A lone tyrosine on a strand marks the binding site on this target, a bacterial protein of the glyoxalase/bleomycin resistance/dioxygenase family. The rest of the site is a helix and loops, and the binder is a nanobody. All structures and outcomes here are model predictions, untested by experiment.

Target: MPAAVGSGTLIYAKDLALLASFYRVLLSMSEVHASDELVVLRSYDGRSYDGRSLQCELIVHRIPAHIAETIVVASPPVLREDTAIKPFFSVASFVEAAAHATSMGGGVFGPQYEGPGFRITNAYDPEGNIIQLREPIDGDRIAP

Starting nanobody: EVQLVESGGGLVQAGGSLRLSCVASGIIIKDNAMAWYRQPPGNERDWVATIVKDLTYYADSVKGRFTVSRDNAKNTLYLQMNSLEPEDTATYYCWDNTNRIWGQGTLVTVSS

Modelled complex:
Amino acid sequence: MPAAVGSGTLIYAKDLALLASFYRVLLSMSEVHASDELVVLRSYDGRSYDGRSLQCELIVHRIPAHIAETIVVASPPVLREDTAIKPFFSVASFVEAAAHATSMGGGVFGPQYEGPGFRITNAYDPEGNIIQLREPIDGDRIAP
Amino acid sequence: EVQLVESGGGLVQAGGSLRLSCVASGIIIKDNAMAWYRQPPGNERDWVATIVKDLTYYADSVKGRFTVSRDNAKNTLYLQMNSLEPEDTATYYCWDNTNRIWGQGTLVTVSS
Repeated sequence: MPAAVGSGTLIYAKDLALLASFYRVLLSMSEVHASDELVVLRSYDGRSYDGRSLQCELIVHRIPAHIAETIVVASPPVLREDTAIKPFFSVASFVEAAAHATSMGGGVFGPQYEGPGFRITNAYDPEGNIIQLREPIDGDRIAP
Repeated sequence: EVQLVESGGGLVQAGGSLRLSCVASGIIIKDNAMAWYRQPPGNERDWVATIVKDLTYYADSVKGRFTVSRDNAKNTLYLQMNSLEPEDTATYYCWDNTNRIWGQGTLVTVSS
């Protein structure tokens, strides 16, 4: 039985353009598709065996207008703290991530923790979704 | 007790300048992600500017006119506002993003 060949995250957005831009900038991803309905963001491992290995995929999908108009998002947003799922992403620098996130209506939390070969912190997007960020402790370490 | 206290707001003519200050007490802000927000009358709060260490970022509407800075010795965040326009009228808030703490706000009114 072959292993799963990929994984991704789909996030629903009230403001598609803002939320897609937030993740594109925060995660240094490429926008590989954009329409009125969704944006697909990808990052690639340029050192993969065949030069085509997908490293991360994120889909930001518009909430239908009739539902979206009933949703109010504060600035900064009320955090969605009672969810059971928390996506995580690696970034090169928590300092730069905090500056980017704050400039686009999100943020990066103060407390940091250590995992094997990386620091961990929480962050939130402009619509209050909580994500985990990881920063390598040593740029040449491999996280388990 | 942790407080962020803004000052420097007031009435100013269009084209004028103001410098806002945010003095922090009970925390040290030098390593925190600090920001300015503003709330125009009857509107939602909008992001204005961010400073983290030496990195600064600005909303498009204020880029080139506003400058955010920090004096670590005085534990104080600043916003220099130049070429003010009537649409800059708002209550300006200091925000410690790292600790999620708001200041009390200072009103800026720009008359035409």

Numbering is sequential along each chain rather than by an antibody scheme. At the start, the binder's CDR2 lies along the target helix from V95 to S103, CDR3 reaches that tyrosine, Y124, and framework residues meet the loop around the target's P76.

## Step 1: N97Q

In CDR3, the binder's N97 packs against the target's T102 and hydrogen-bonds to T102, Y124 and the backbone of G106 and V108. N97Q lengthens it, and predicted affinity is far lower than for the starting design. No reliable pose emerges. The extra methylene probably pushes the amide beyond a closely spaced set of partners.

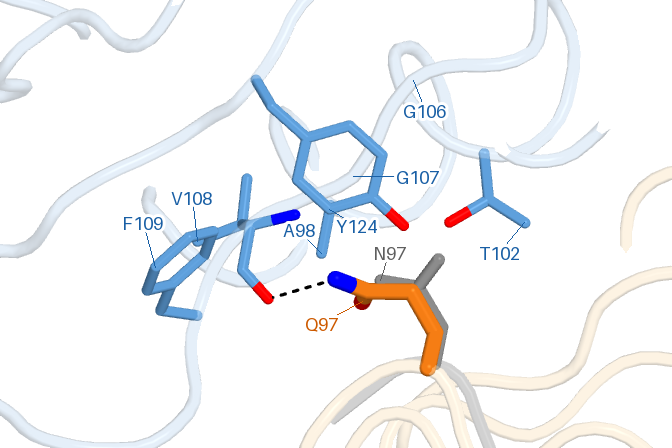
N97Q beside the target's T102, G106, V108 and Y124, with the old side chain gray, the new one orange and target residues blue. In every panel, a dashed line is a polar contact in that particular model; the description keeps to bonds found in a majority of the models.

## Step 2: W95L

The binder's W95, in CDR3, rests against the target's P76. In the W95L variant, the modelled interaction is greatly strengthened, and this becomes the working design.

Leucine makes no lasting target contact. Elsewhere, the binder's T50 gains a hydrogen bond to the target's S103, while N97 loses its bond to the target's V108 backbone. Removing the bulky indole may let the nanobody settle better against the helix.

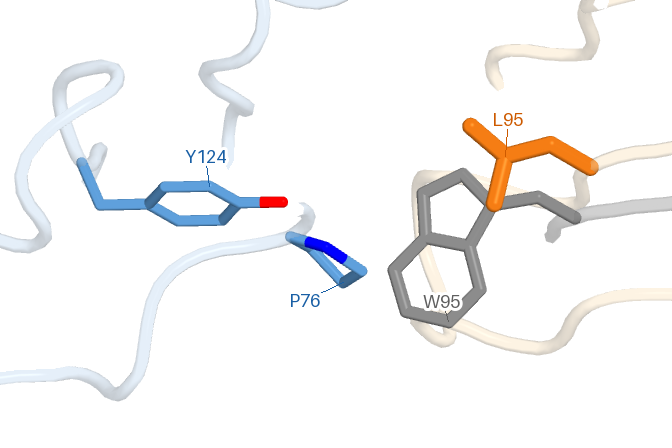
W95L with the target's P76 and Y124.

## Step 3: T98R

The binder's T98, also in CDR3, only grazes the target's V108 and G110. Per the model, T98R probably lowers affinity sharply, and the pose becomes uncertain. Such light contacts explain little, though a long, charged side chain may not fit beside this loop.

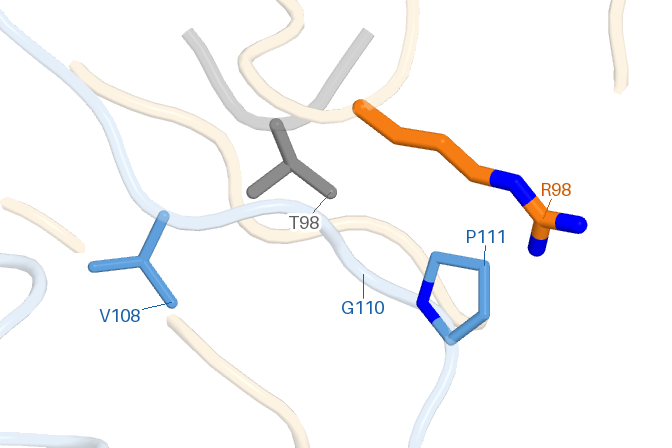
T98R near the target's V108, G110 and P111.

## Step 4: L55G

In CDR2, the binder's L55 lies against the target's V95 and E96. The predicted verdict on L55G is much worse binding, with no dependable pose. Glycine likely uncovers the start of the helix and may also loosen CDR2.

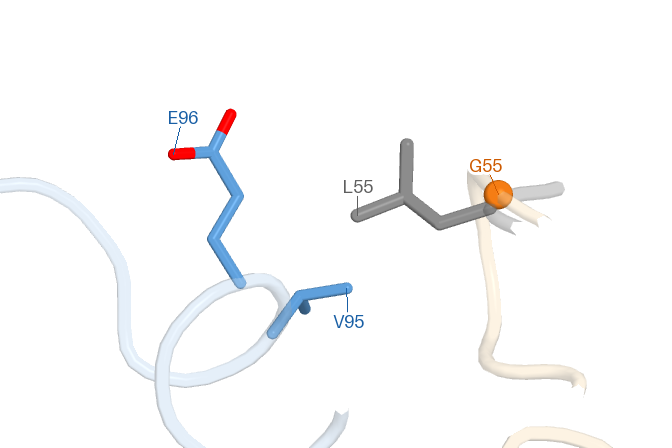
L55G laid onto the earlier design's pose, with the target's V95 and E96.

## Step 5: T50P

The binder's T50, in CDR2, packs against the target's A99 and T102 and hydrogen-bonds to S103. Following T50P, computed affinity decreases steeply relative to the working design.

Proline touches T102 and S103 but gives up the A99 contact and the hydrogen bond. The binder's W47 gains a bond to the S103 backbone, evidently too little to compensate. Losing the hydroxyl and constraining the backbone could both contribute.

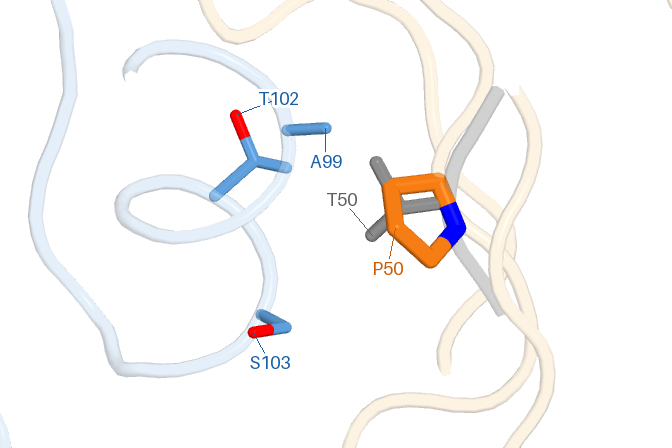
T50P against the target's A99, T102 and S103.

## Step 6: V52S

The binder's V52, in CDR2, sits against the target's V95 and A99. The model estimates that V52S greatly diminishes binding, and it cannot place the variant with confidence. A small polar side chain is probably poor cover for this nonpolar face of the helix.

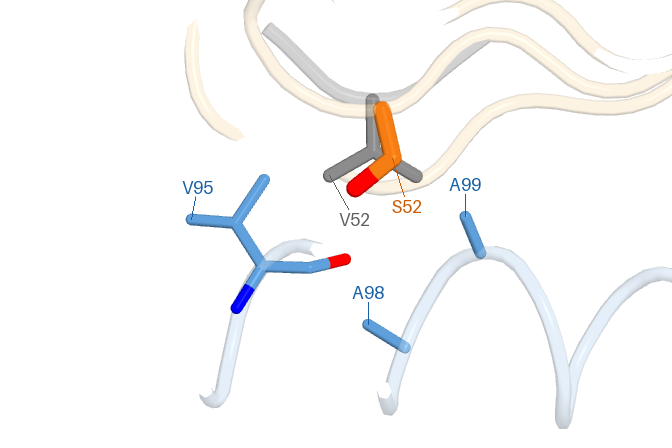
V52S laid onto the earlier design's pose, with the target's V95, A98 and A99.

## Step 7: A33E

In CDR1, the binder's A33 makes only glancing contact with the target's A98 and T102. For A33E, predicted affinity is far lower than the working design's, and no clear pose forms. Glutamate would plausibly crowd the helix and bury a charge without a partner.

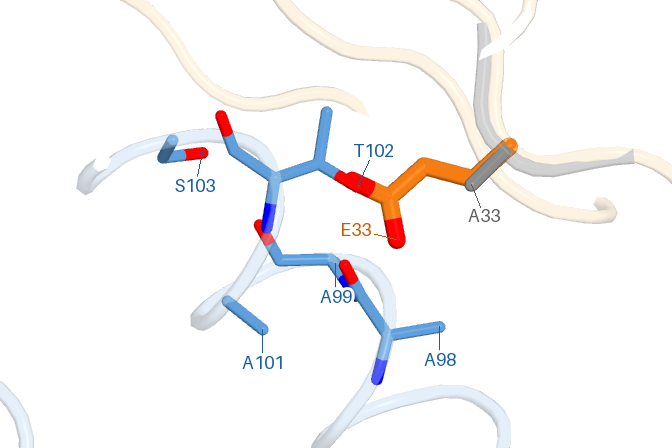
A33E facing the target helix around A98 and T102.

## Step 8: Y57F

The binder's Y57, in CDR2, leans on the target's A99 and H100. In the Y57F variant, the computed interaction is severely weakened and the pose is unreliable. Only a hydroxyl is removed, and it had no hydrogen bond to the target, so the contacts leave this result unexplained.

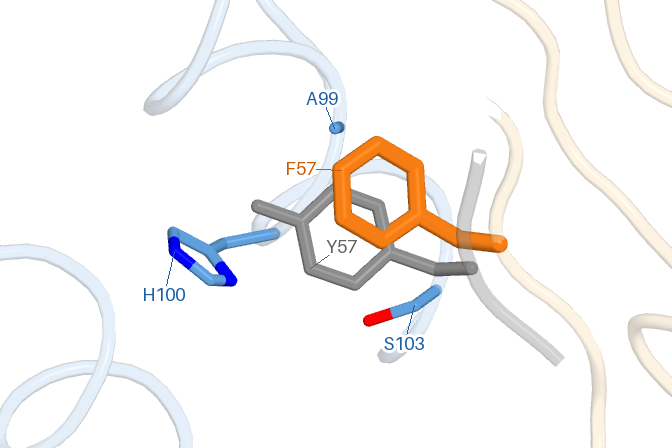
Y57F beside the target's A99, H100 and S103.

## Step 9: V52A

V52A trims the binder valine that covers the target's V95 and A99, keeping the position nonpolar. The model suggests that it lowers affinity heavily, with no trustworthy pose. Since serine fares similarly, the likely common cause is the loss of valine's branched bulk, rather than polarity alone.

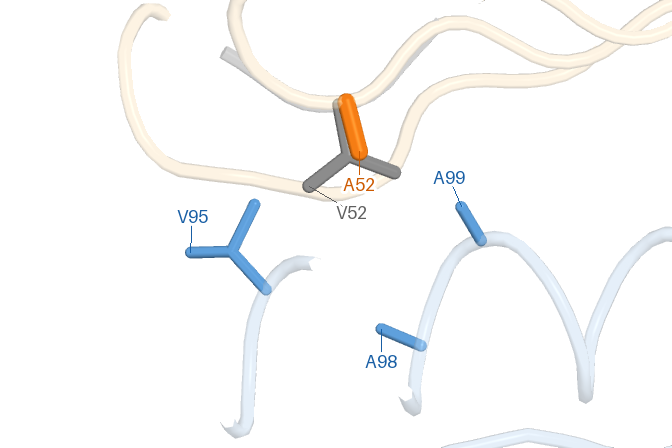
V52A with the target's V95, A98 and A99.

## Step 10: R100L

In CDR3, the binder's R100 packs against the target's P76, L79 and Y124, and hydrogen-bonds to Y124 and the P77 backbone. For R100L, the computed verdict is greatly worsened binding, without a settled pose. Leucine offers nonpolar surface but presumably misses arginine's reach and hydrogen-bond donors.

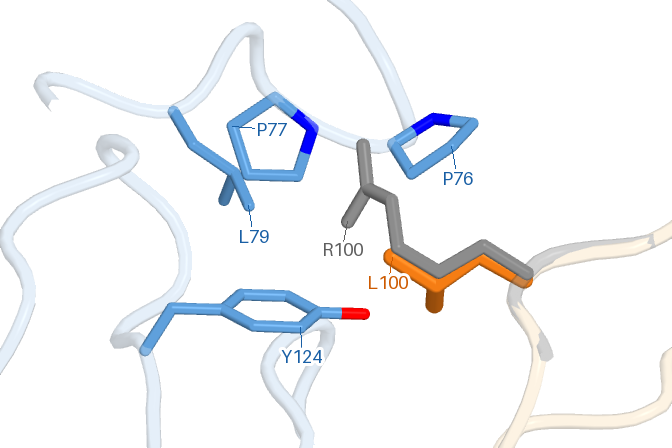
R100L laid onto the earlier design's pose, with the target's P76, P77, L79 and Y124.

## Step 11: R100A

R100A cuts back to a methyl group the same binder arginine, which spans the target's P76 to L79 loop and Y124. Expected affinity falls far below the working design's, and the pose is again uncertain. Alanine probably forfeits the packing as well as the side-chain hydrogen bonds.

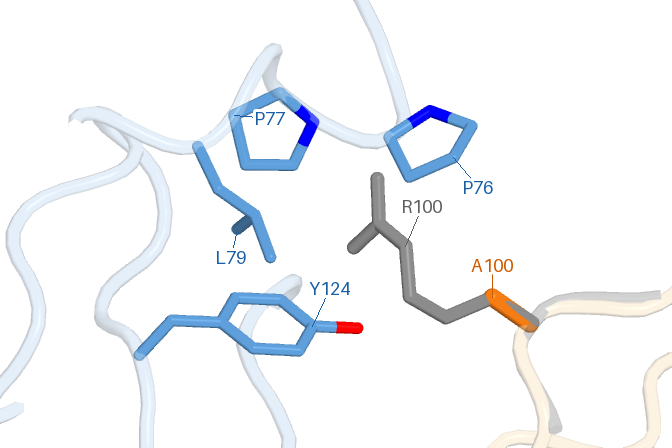
R100A laid onto the earlier design's pose, with the target's P76, P77, L79 and Y124.

## Step 12: Y57L

Y57L puts a branched aliphatic group in place of the binder ring that rests on the target's A99 and H100. The model estimates that this boosts binding, and the change joins W95L in the working design.

Leucine keeps both contacts. The binder's L55 now also reaches the target's A99, while the binder's W102 loses touch with the target's P76. Leucine's shape may let CDR2 fit the helix more closely, though that does not explain why phenylalanine fares so much worse than tyrosine.

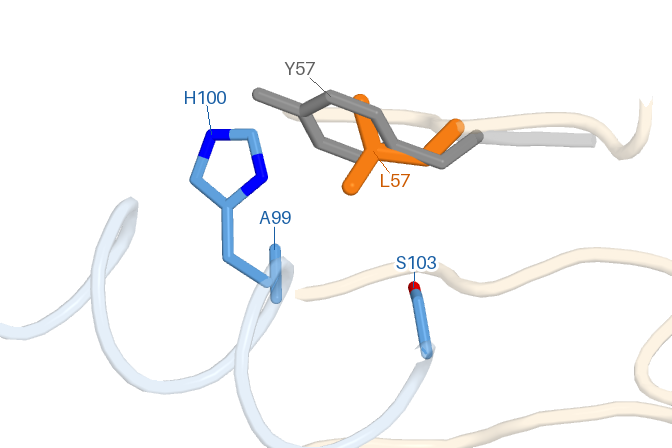
Y57L beside the target's A99, H100 and S103.

## Step 13: R100G

The binder's R100 now hydrogen-bonds to the target's P77 backbone and packs against L79 and Y124. With R100G, predicted affinity is far lower, and no convincing pose remains. Like leucine and alanine, glycine presumably cannot bridge the loop and the tyrosine.

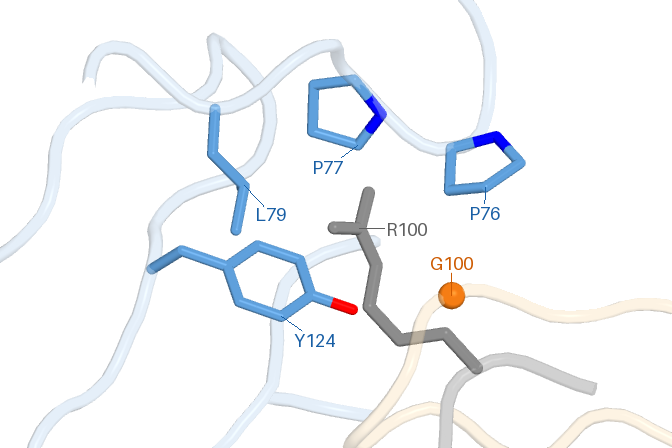
R100G with the target's P76, P77, L79 and Y124.

## Step 14: L57G

The binder's new L57 covers the target's A99 and H100. In the L57G variant, the modelled interaction is much weaker. Glycine holds no stable target contact, which suggests that leucine's advantage depends on fitting the helix and not simply on being smaller than tyrosine.

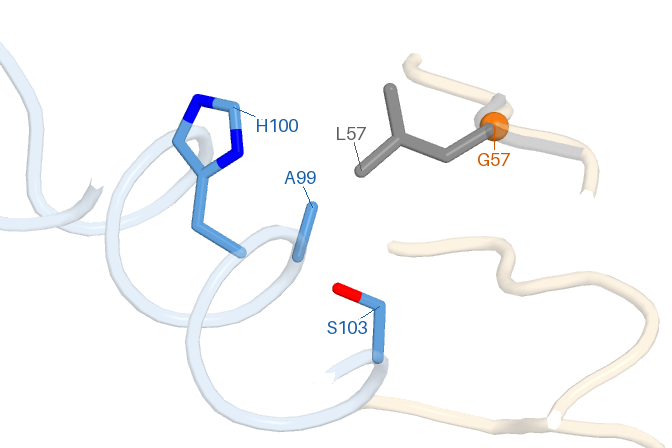
L57G near the target's A99, H100 and S103.

## Step 15: N97S

The binder's N97 now packs against the target's T102 and hydrogen-bonds to T102, Y124 and the G106 backbone. Per the model, N97S probably raises affinity, and the change is kept.

Serine retains the packing and hydrogen bond with T102, bonds to Y124 through its own backbone, and drops the G106 bond. The binder's W102 regains the target's P76 and adds a hydrogen bond to the S75 backbone. Together with the glutamine result, this suggests a tight space suited to a short polar residue.

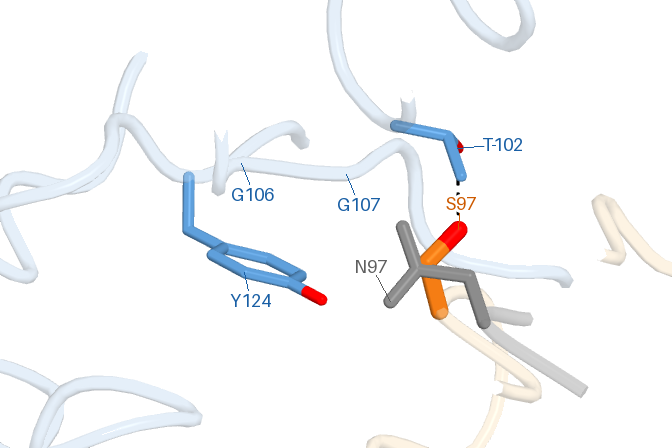
N97S among the target's T102, G106, G107 and Y124.

## The resulting design

The best design overall carries Y57L+W95L+N97S. It has a confidently modelled interface and is predicted to bind far better than the starting nanobody.

Final sequence: EVQLVESGGGLVQAGGSLRLSCVASGIIIKDNAMAWYRQPPGNERDWVATIVKDLTLYADSVKGRFTVSRDNAKNTLYLQMNSLEPEDTATYYCLDSTNRIWGQGTLVTVSS

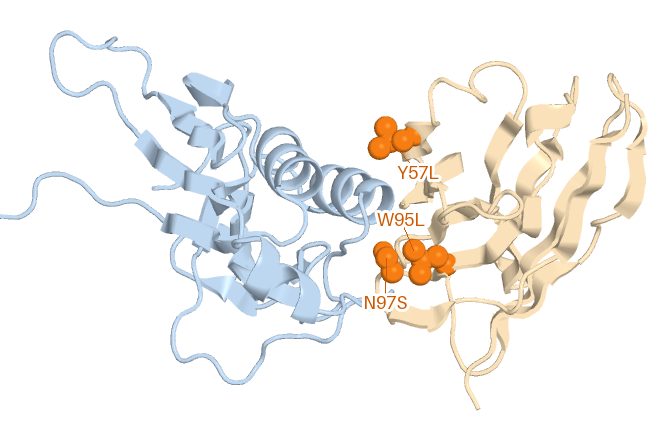
The whole final complex, with the target pale blue, the binder pale orange and the side chains that differ from the start as orange spheres.

## What this target wants

Along the target helix, the predictions favor medium-sized, branched nonpolar side chains: the binder's V52, L55 and L57 together cover the target's V95, E96, A98, A99 and H100. Further along, they favor small hydroxyl-bearing residues, with the binder's T50 bonding to the target's S103 and S97 to the target's T102.

Between the target's P76 loop and Y124, the binder's R100 is preferred over every replacement tried, probably for its length and hydrogen bonding. The framework completes the interface, with Y37 and W47 near the end of the helix and W102 at the target's S75 and P76. At binder position 95, leucine is favored over tryptophan despite making no steady target contact.

The predictions argue against shrinking the binder's V52, L55, L57 or R100, and against proline at 50, phenylalanine at 57 and glutamine at 97. They also disfavor long, charged replacements for the binder's A33 and T98, where light contact does not appear to mean spare room.